Side-chain swaps in a minibinder against a TIGR03067 domain

The target, a TIGR03067 domain-containing protein from Verrucomicrobiota: MSASPNGTGPIDGIWELVRAELDGEVAPELLALKTEMELSAGAYVVRFDGVVESRGTFTQDGGPEENTLILRGTEGPNAGQVIPCIYQYVGDRLRVCYGLDGVAPTGFVTPAGADQYLASYRRMTLQE

The starting minibinder, 75 residues long: SLRSFIRVLIHILGFDEEVARKVFDFLEKLLEEFDDEDDEALAEALLAKAEEEGASEHQRRLLKKVFLAWRRERR

The target site had a hydrophobic floor of Leu22, Leu30, Leu33, Phe48, Leu100 and Tyr117, with an acidic rim of Asp23, Glu25, Glu29, Asp49, Glu53 and Asp115. The binder met it mainly through helices 1 and 4. Each round applied swaps to the best design so far, called the parent sequence. All structures and binding effects here were computed, and only experiments could confirm them.

Round 1. R7S and L62E replaced an arginine that formed salt bridges with target Asp23 and Asp115, and a leucine resting on target Leu33 and Phe48. The pair was predicted to underperform the parent sequence. Ser7 lost the bridges and the hydrogen bonds to the target backbone, while Glu62 set a charge against hydrophobic side chains. Either could explain the decline.

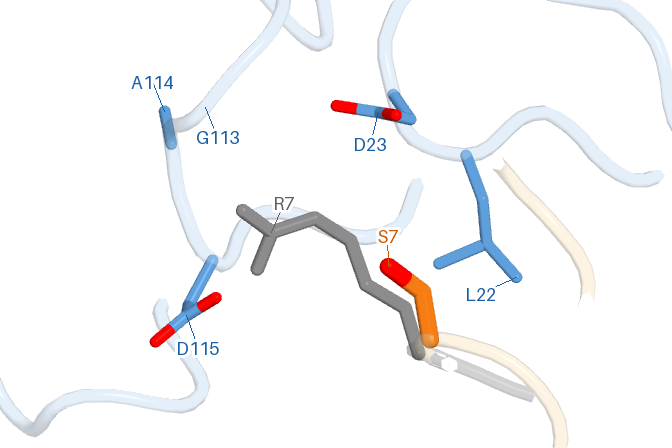
R7S near target Asp23 and Asp115, with the old side chain gray, the new one orange and target residues blue. Only one of the repeated predictions is pictured each time, with dashes for its possible hydrogen bonds; a bond that most other predictions lack is treated as absent in the text.

Round 2. V8M and G14W changed a valine touching target Leu22 and Leu30, and a loop glycine grazing target Pro77. In the model, this variant behaved much like the parent sequence, which was retained. Trp14 reached target Phe48, Glu53 and Pro77, but Met8 kept only Leu30, so gains and losses may have cancelled.

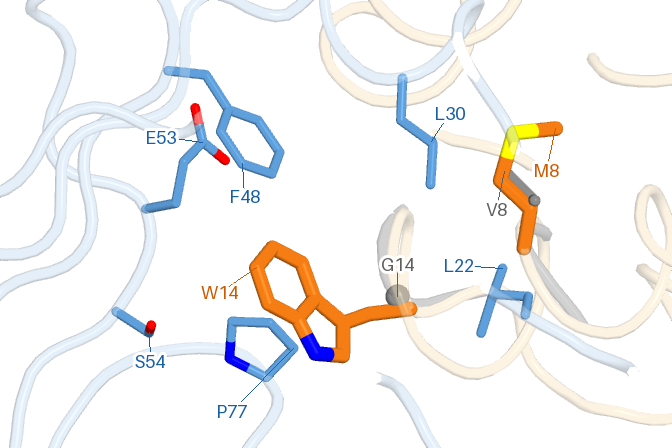
V8M and G14W with target Leu22, Leu30, Phe48, Glu53 and Pro77.

Round 3. R3H and V66N altered an arginine just reaching target Asp23, and a valine seated on target Leu30 and Leu33. Predicted binding suffered severely. The binder could not be placed reliably, so no new contacts could be read. A polar amide may have been a poor partner for the leucines.

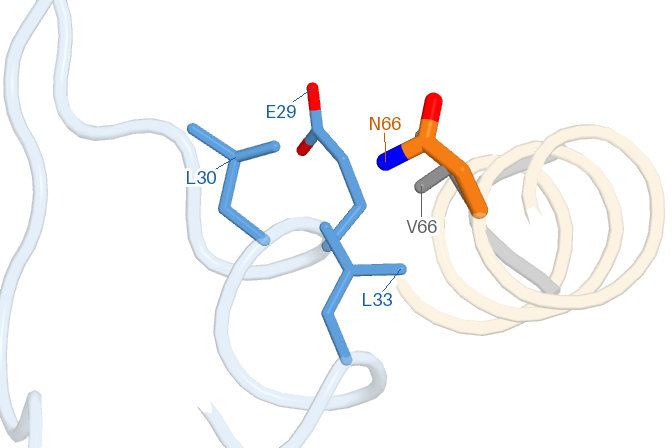
V66N with target Glu29, Leu30 and Leu33.

Round 4. L62R and A69E replaced the leucine on target Leu33 and Phe48, and an alanine against target Glu29. With these swaps, affinity was expected to fall sharply. Again no dependable bound arrangement emerged. Charge on the hydrophobic floor and repulsion from Glu29 were both plausible causes.

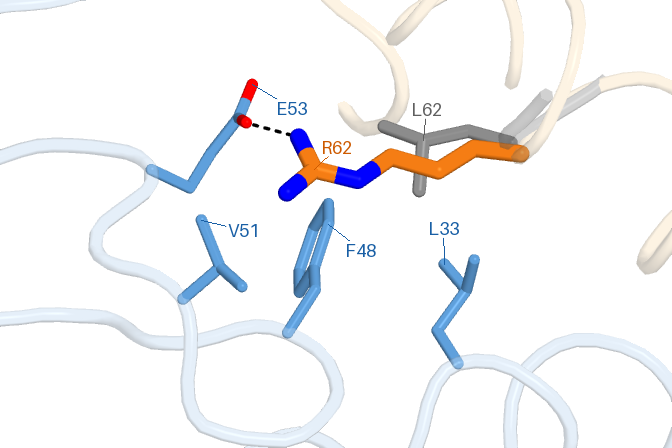
L62R with target Leu33, Phe48 and Glu53.

Round 5. I12K and E73D changed an isoleucine lying on target Leu30 and Tyr117, and a glutamate touching target Pro28. The set fell far below the parent sequence in predicted binding. Lys12 kept the same neighbors, probably at the cost of stripping water from its charge, and Asp73 sat near the like-charged target Glu29.

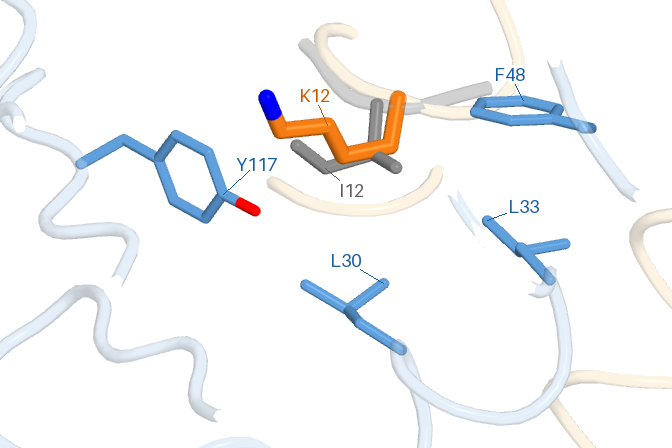
I12K with target Leu30, Phe48 and Tyr117.

Round 6. V8I and V19A replaced the valine on target Leu22 and Leu30, and a helix 2 valine with no lasting target contact. The variant was modelled as an improved binder and became the parent sequence. Ile8 kept both leucines and added target Glu29, while binder Ile12 gained target Phe48. A slightly larger branched side chain probably fitted better, although V19A may have contributed.

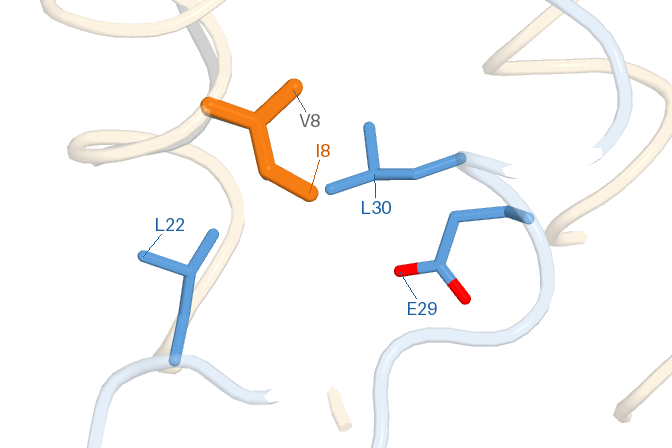
V8I with target Leu22, Glu29 and Leu30.

Round 7. I12F, A69W and E73A changed the isoleucine on target Leu30, Phe48 and Tyr117, the alanine on target Glu29, and the glutamate on target Pro28. Computed binding suffered. Phe12 traded Phe48 for target Leu22, Trp69 spread over target Pro28, Glu29 and Ala32, and Ala73 lost touch. The tryptophan's added contacts may have been outweighed by an awkward ring at position 12.

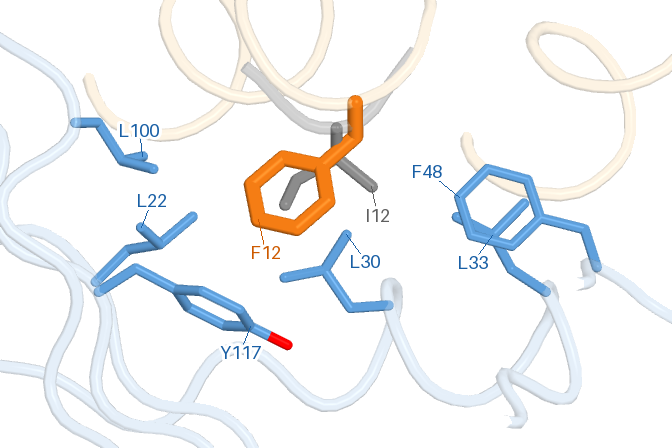
I12F with target Leu22, Leu30, Phe48 and Tyr117.

Round 8. R3E, R7Y and I12V replaced that same isoleucine and two arginines: Arg3, by now bridging target Asp23 and Glu25, and Arg7, bridging target Asp23 and Asp115. Affinity was expected to decrease greatly. Glu3 brought negative charge near Asp23, Tyr7 merely leaned on Asp23, and Val12 lost target Tyr117. The binder probably no longer complemented the acidic rim.

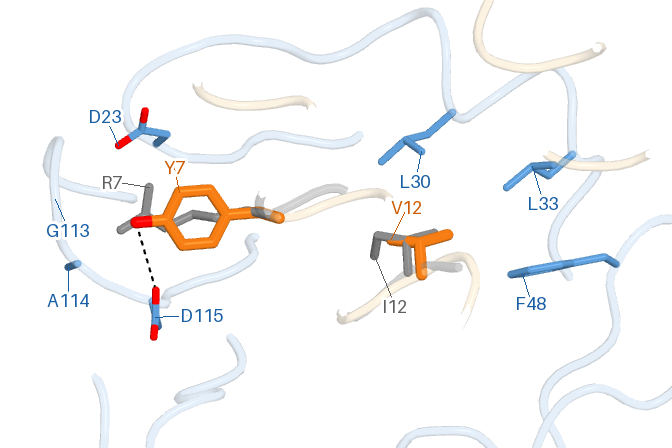
R7Y and I12V with target Asp23, Leu30, Phe48 and Asp115.

Round 9. S4V, R7K and F34H changed a serine skimming target Leu22, Asp23 and Glu29, the arginine bridging target Asp23 and Asp115, and a helix 2 phenylalanine off the interface. The set was predicted to outperform the parent sequence and replaced it. Val4 settled against target Leu22 and Glu25, and Lys7 preserved both bridges and a hydrogen bond to the backbone of target Ala114. Added packing with the charge intact was a likely reason, though no swap was tested alone.

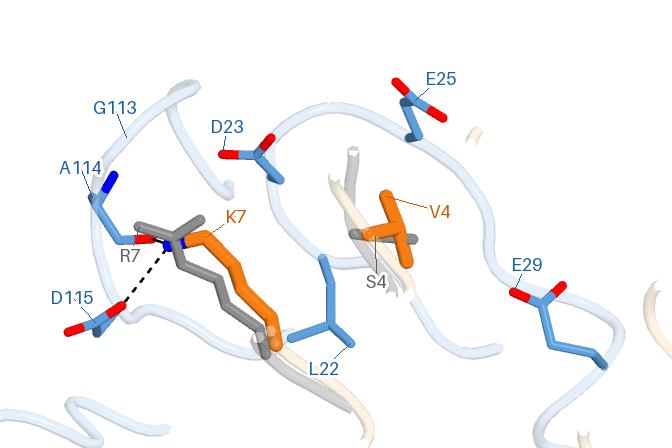
R7K and S4V with target Leu22, Asp23, Glu25 and Asp115.

Round 10. K65L and V66A replaced a lysine paired with target Asp49, and a valine now against target Glu29 and Leu33. The variant behaved in the model as a badly compromised binder. Leu65 touched Leu33 but could form no salt bridge, and Ala66 hardly reached its neighbors. Both losses could have mattered.

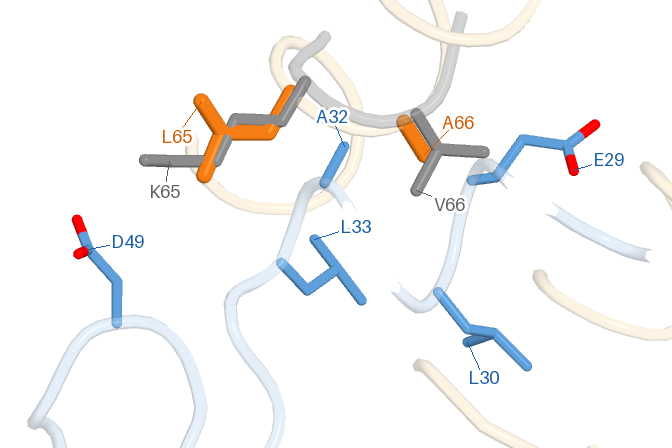
V66A and K65L with target Glu29, Leu33 and Asp49.

Round 11. S1M and K65N changed a serine hydrogen-bonded to target Glu25, and the lysine paired with target Asp49. Predicted binding suffered. Met1 gave up the hydrogen bonds, Asn65 only brushed target Ala32, and binder Arg3 lost its bridge to Glu25. A looser hold on the acidic rim was the likely cause.

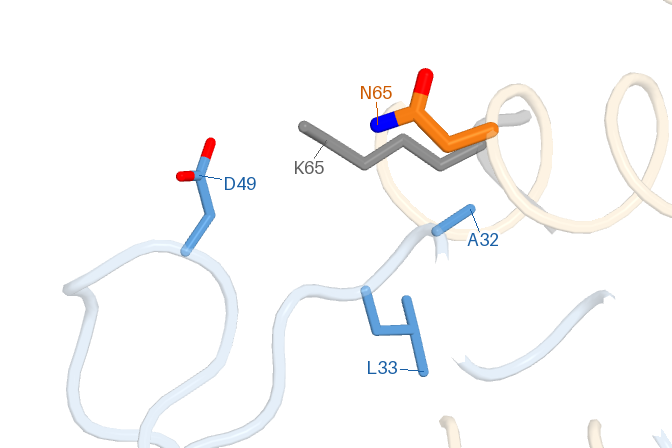
K65N with target Ala32, Leu33 and Asp49.

Round 12. K7L and L62I replaced the lysine bridging target Asp23 and Asp115, and the leucine on target Leu33 and Phe48. With this pair, affinity was expected to decrease. Ile62 kept both partners, whereas Leu7 retained only packing against Asp23, suggesting that the missing charge was the main cost.

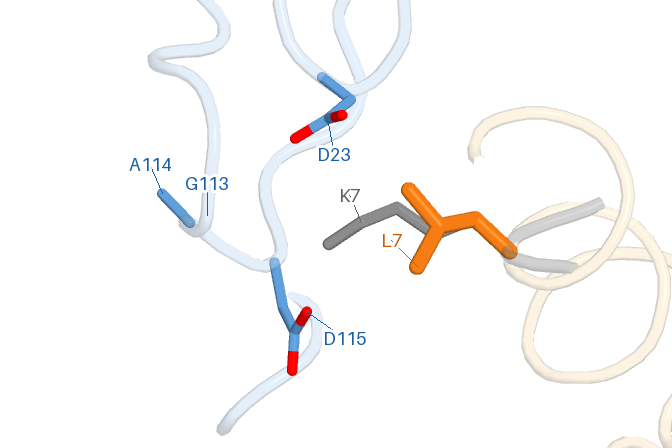
K7L with target Asp23, Ala114 and Asp115.

Round 13. R3S and V66A changed the arginine bridging target Asp23 and Glu25, and the valine on target Glu29 and Leu33. The set was predicted to trail the parent sequence by a wide margin. Ser3 scarcely reached Glu25, and Ala66 only grazed Leu33. Shortening both side chains probably loosened two parts of the interface at once.

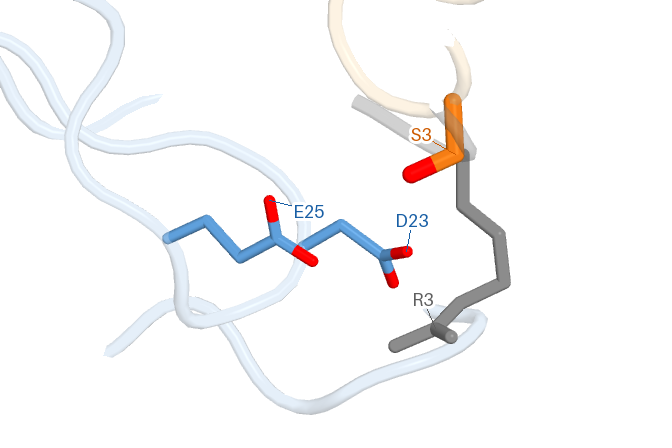
R3S with target Asp23 and Glu25.

Round 14. H11E and E73M replaced a histidine that touched target Leu100 and hydrogen-bonded to target Asp115, and the glutamate on target Pro28. The variant was modelled as a weaker binder. Met73 kept Pro28 and added target Glu29. Glu11 still touched Leu100 but placed a carboxylate near Asp115, making repulsion the likelier explanation.

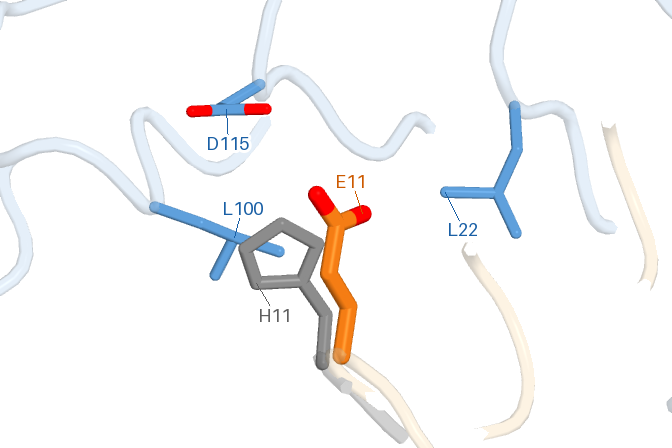
H11E with target Leu22, Leu100 and Asp115.

Round 15. I8R and V66A changed the isoleucine on target Glu29 and Leu30, and the valine on target Glu29 and Leu33. Computed binding suffered heavily. Arg8 lay against target Leu22 and Leu30, probably a poor setting for a charge, and Ala66 again made only slight contact.

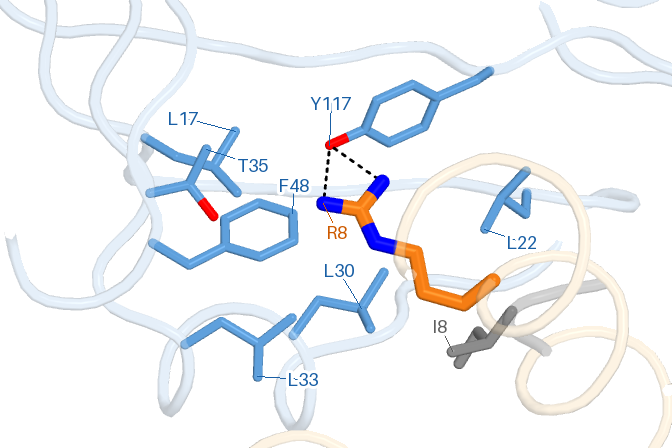
I8R with target Leu22, Leu30, Phe48 and Tyr117.

Round 16. D25E and L27R altered two residues of binder helix 2, neither in sustained contact with the target. Affinity was expected to increase, and this variant became the parent sequence. Neither new side chain engaged the target, while binder Arg3 lost its bridge to target Glu25 and binder His11 its hydrogen bond to target Asp115. The contacts did not explain the gain.

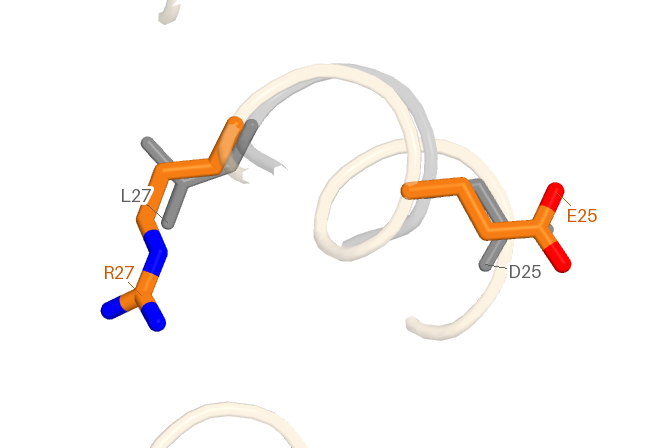
D25E and L27R, with no target residue near enough to draw.

Round 17. D35G, A41V and L62A replaced two residues off the interface and the leucine on target Leu33 and Phe48. The set roughly matched the parent sequence in predicted binding and was not carried forward. Ala62 kept only Phe48, suggesting that the leucine's bulk was dispensable, unless the other swaps compensated.

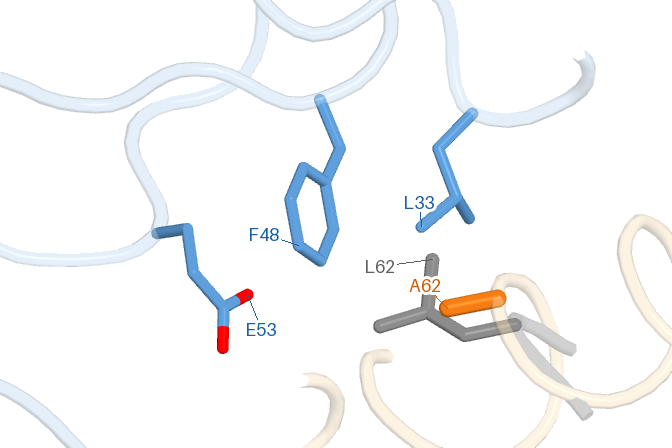
L62A with target Leu33, Phe48 and Glu53.

Round 18. A41V, R61K and L62A changed the same leucine along with an alanine and an arginine that had no regular target partner. In the model, the variant behaved about like the parent sequence, which stayed in place. Ala62 only skimmed target Leu33 and Phe48, so close packing there seemed to add little.

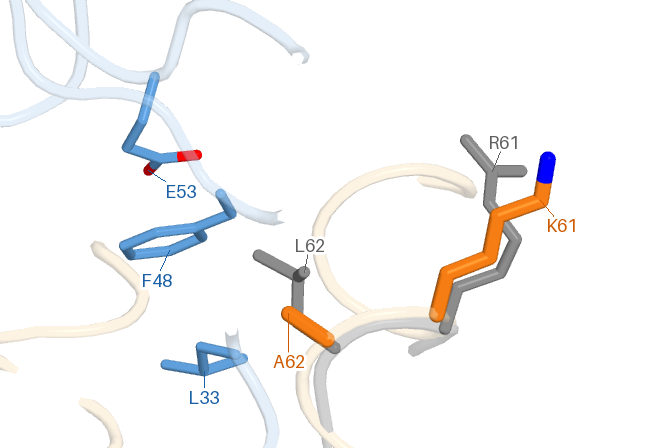
L62A and R61K with target Leu33, Phe48 and Glu53.

Round 19. I6E and L62A replaced a helix 1 isoleucine without steady target contact and, once more, the leucine on target Leu33 and Phe48. Predicted binding was essentially unaffected, and the parent sequence was kept. Ala62 touched Phe48. Similar results with different companion swaps suggested that this position tolerated alanine.

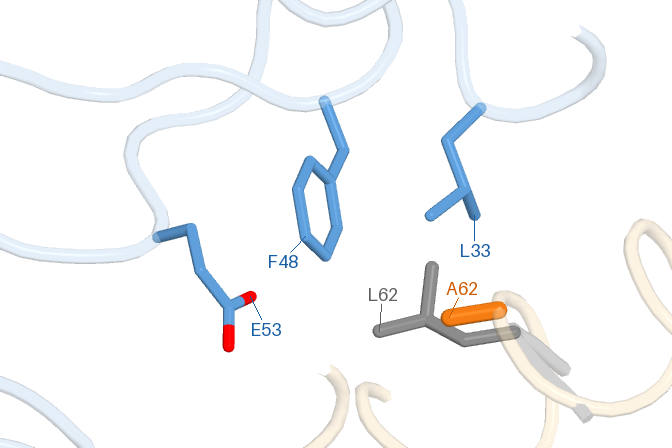
L62A beside target Leu33, Phe48 and Glu53.

The best design came from round 16 and was predicted to bind far better than the start. It carried S4V, R7K, V8I, V19A, D25E, L27R and F34H: SLRVFIKILIHILGFDEEAARKVFEFREKLLEEHDDEDDEALAEALLAKAEEEGASEHQRRLLKKVFLAWRRERR

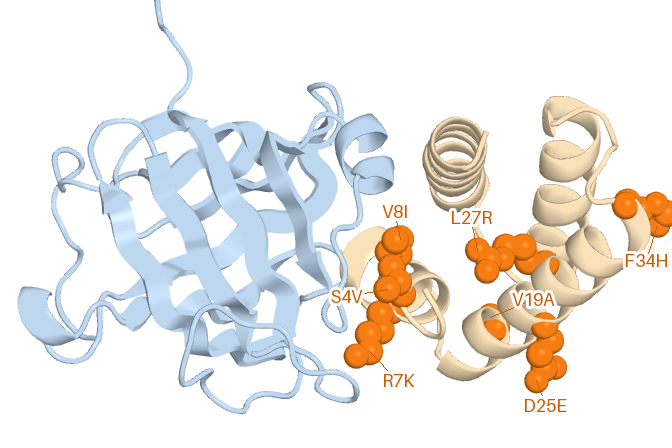
The final complex, with the target pale blue, the binder pale orange and side chains that differ from the start as orange spheres.

The predictions favored a binder with aliphatic side chains on the target's hydrophobic floor: Val4 by target Leu22, Ile8 and Ile12 around target Leu30, and Val66 against target Leu33. Size appeared to matter. Every variant that replaced binder Ile12 fared worse, and every one that replaced binder Val66 fared far worse, although other swaps always came along. Binder position 62 was more forgiving, accepting leucine or alanine.

At the rim, the predictions favored positive charge: lysine or arginine at binder position 7 for target Asp23 and Asp115, and lysine at 65 for target Asp49. Binder Ser1, Arg3 and His11 also seemed worth keeping near the target's acids. The predictions went against variants with charged residues at binder positions 8, 12 or 62, a small or polar residue at 66, or new acidic side chains facing the rim at 3, 11 or 69.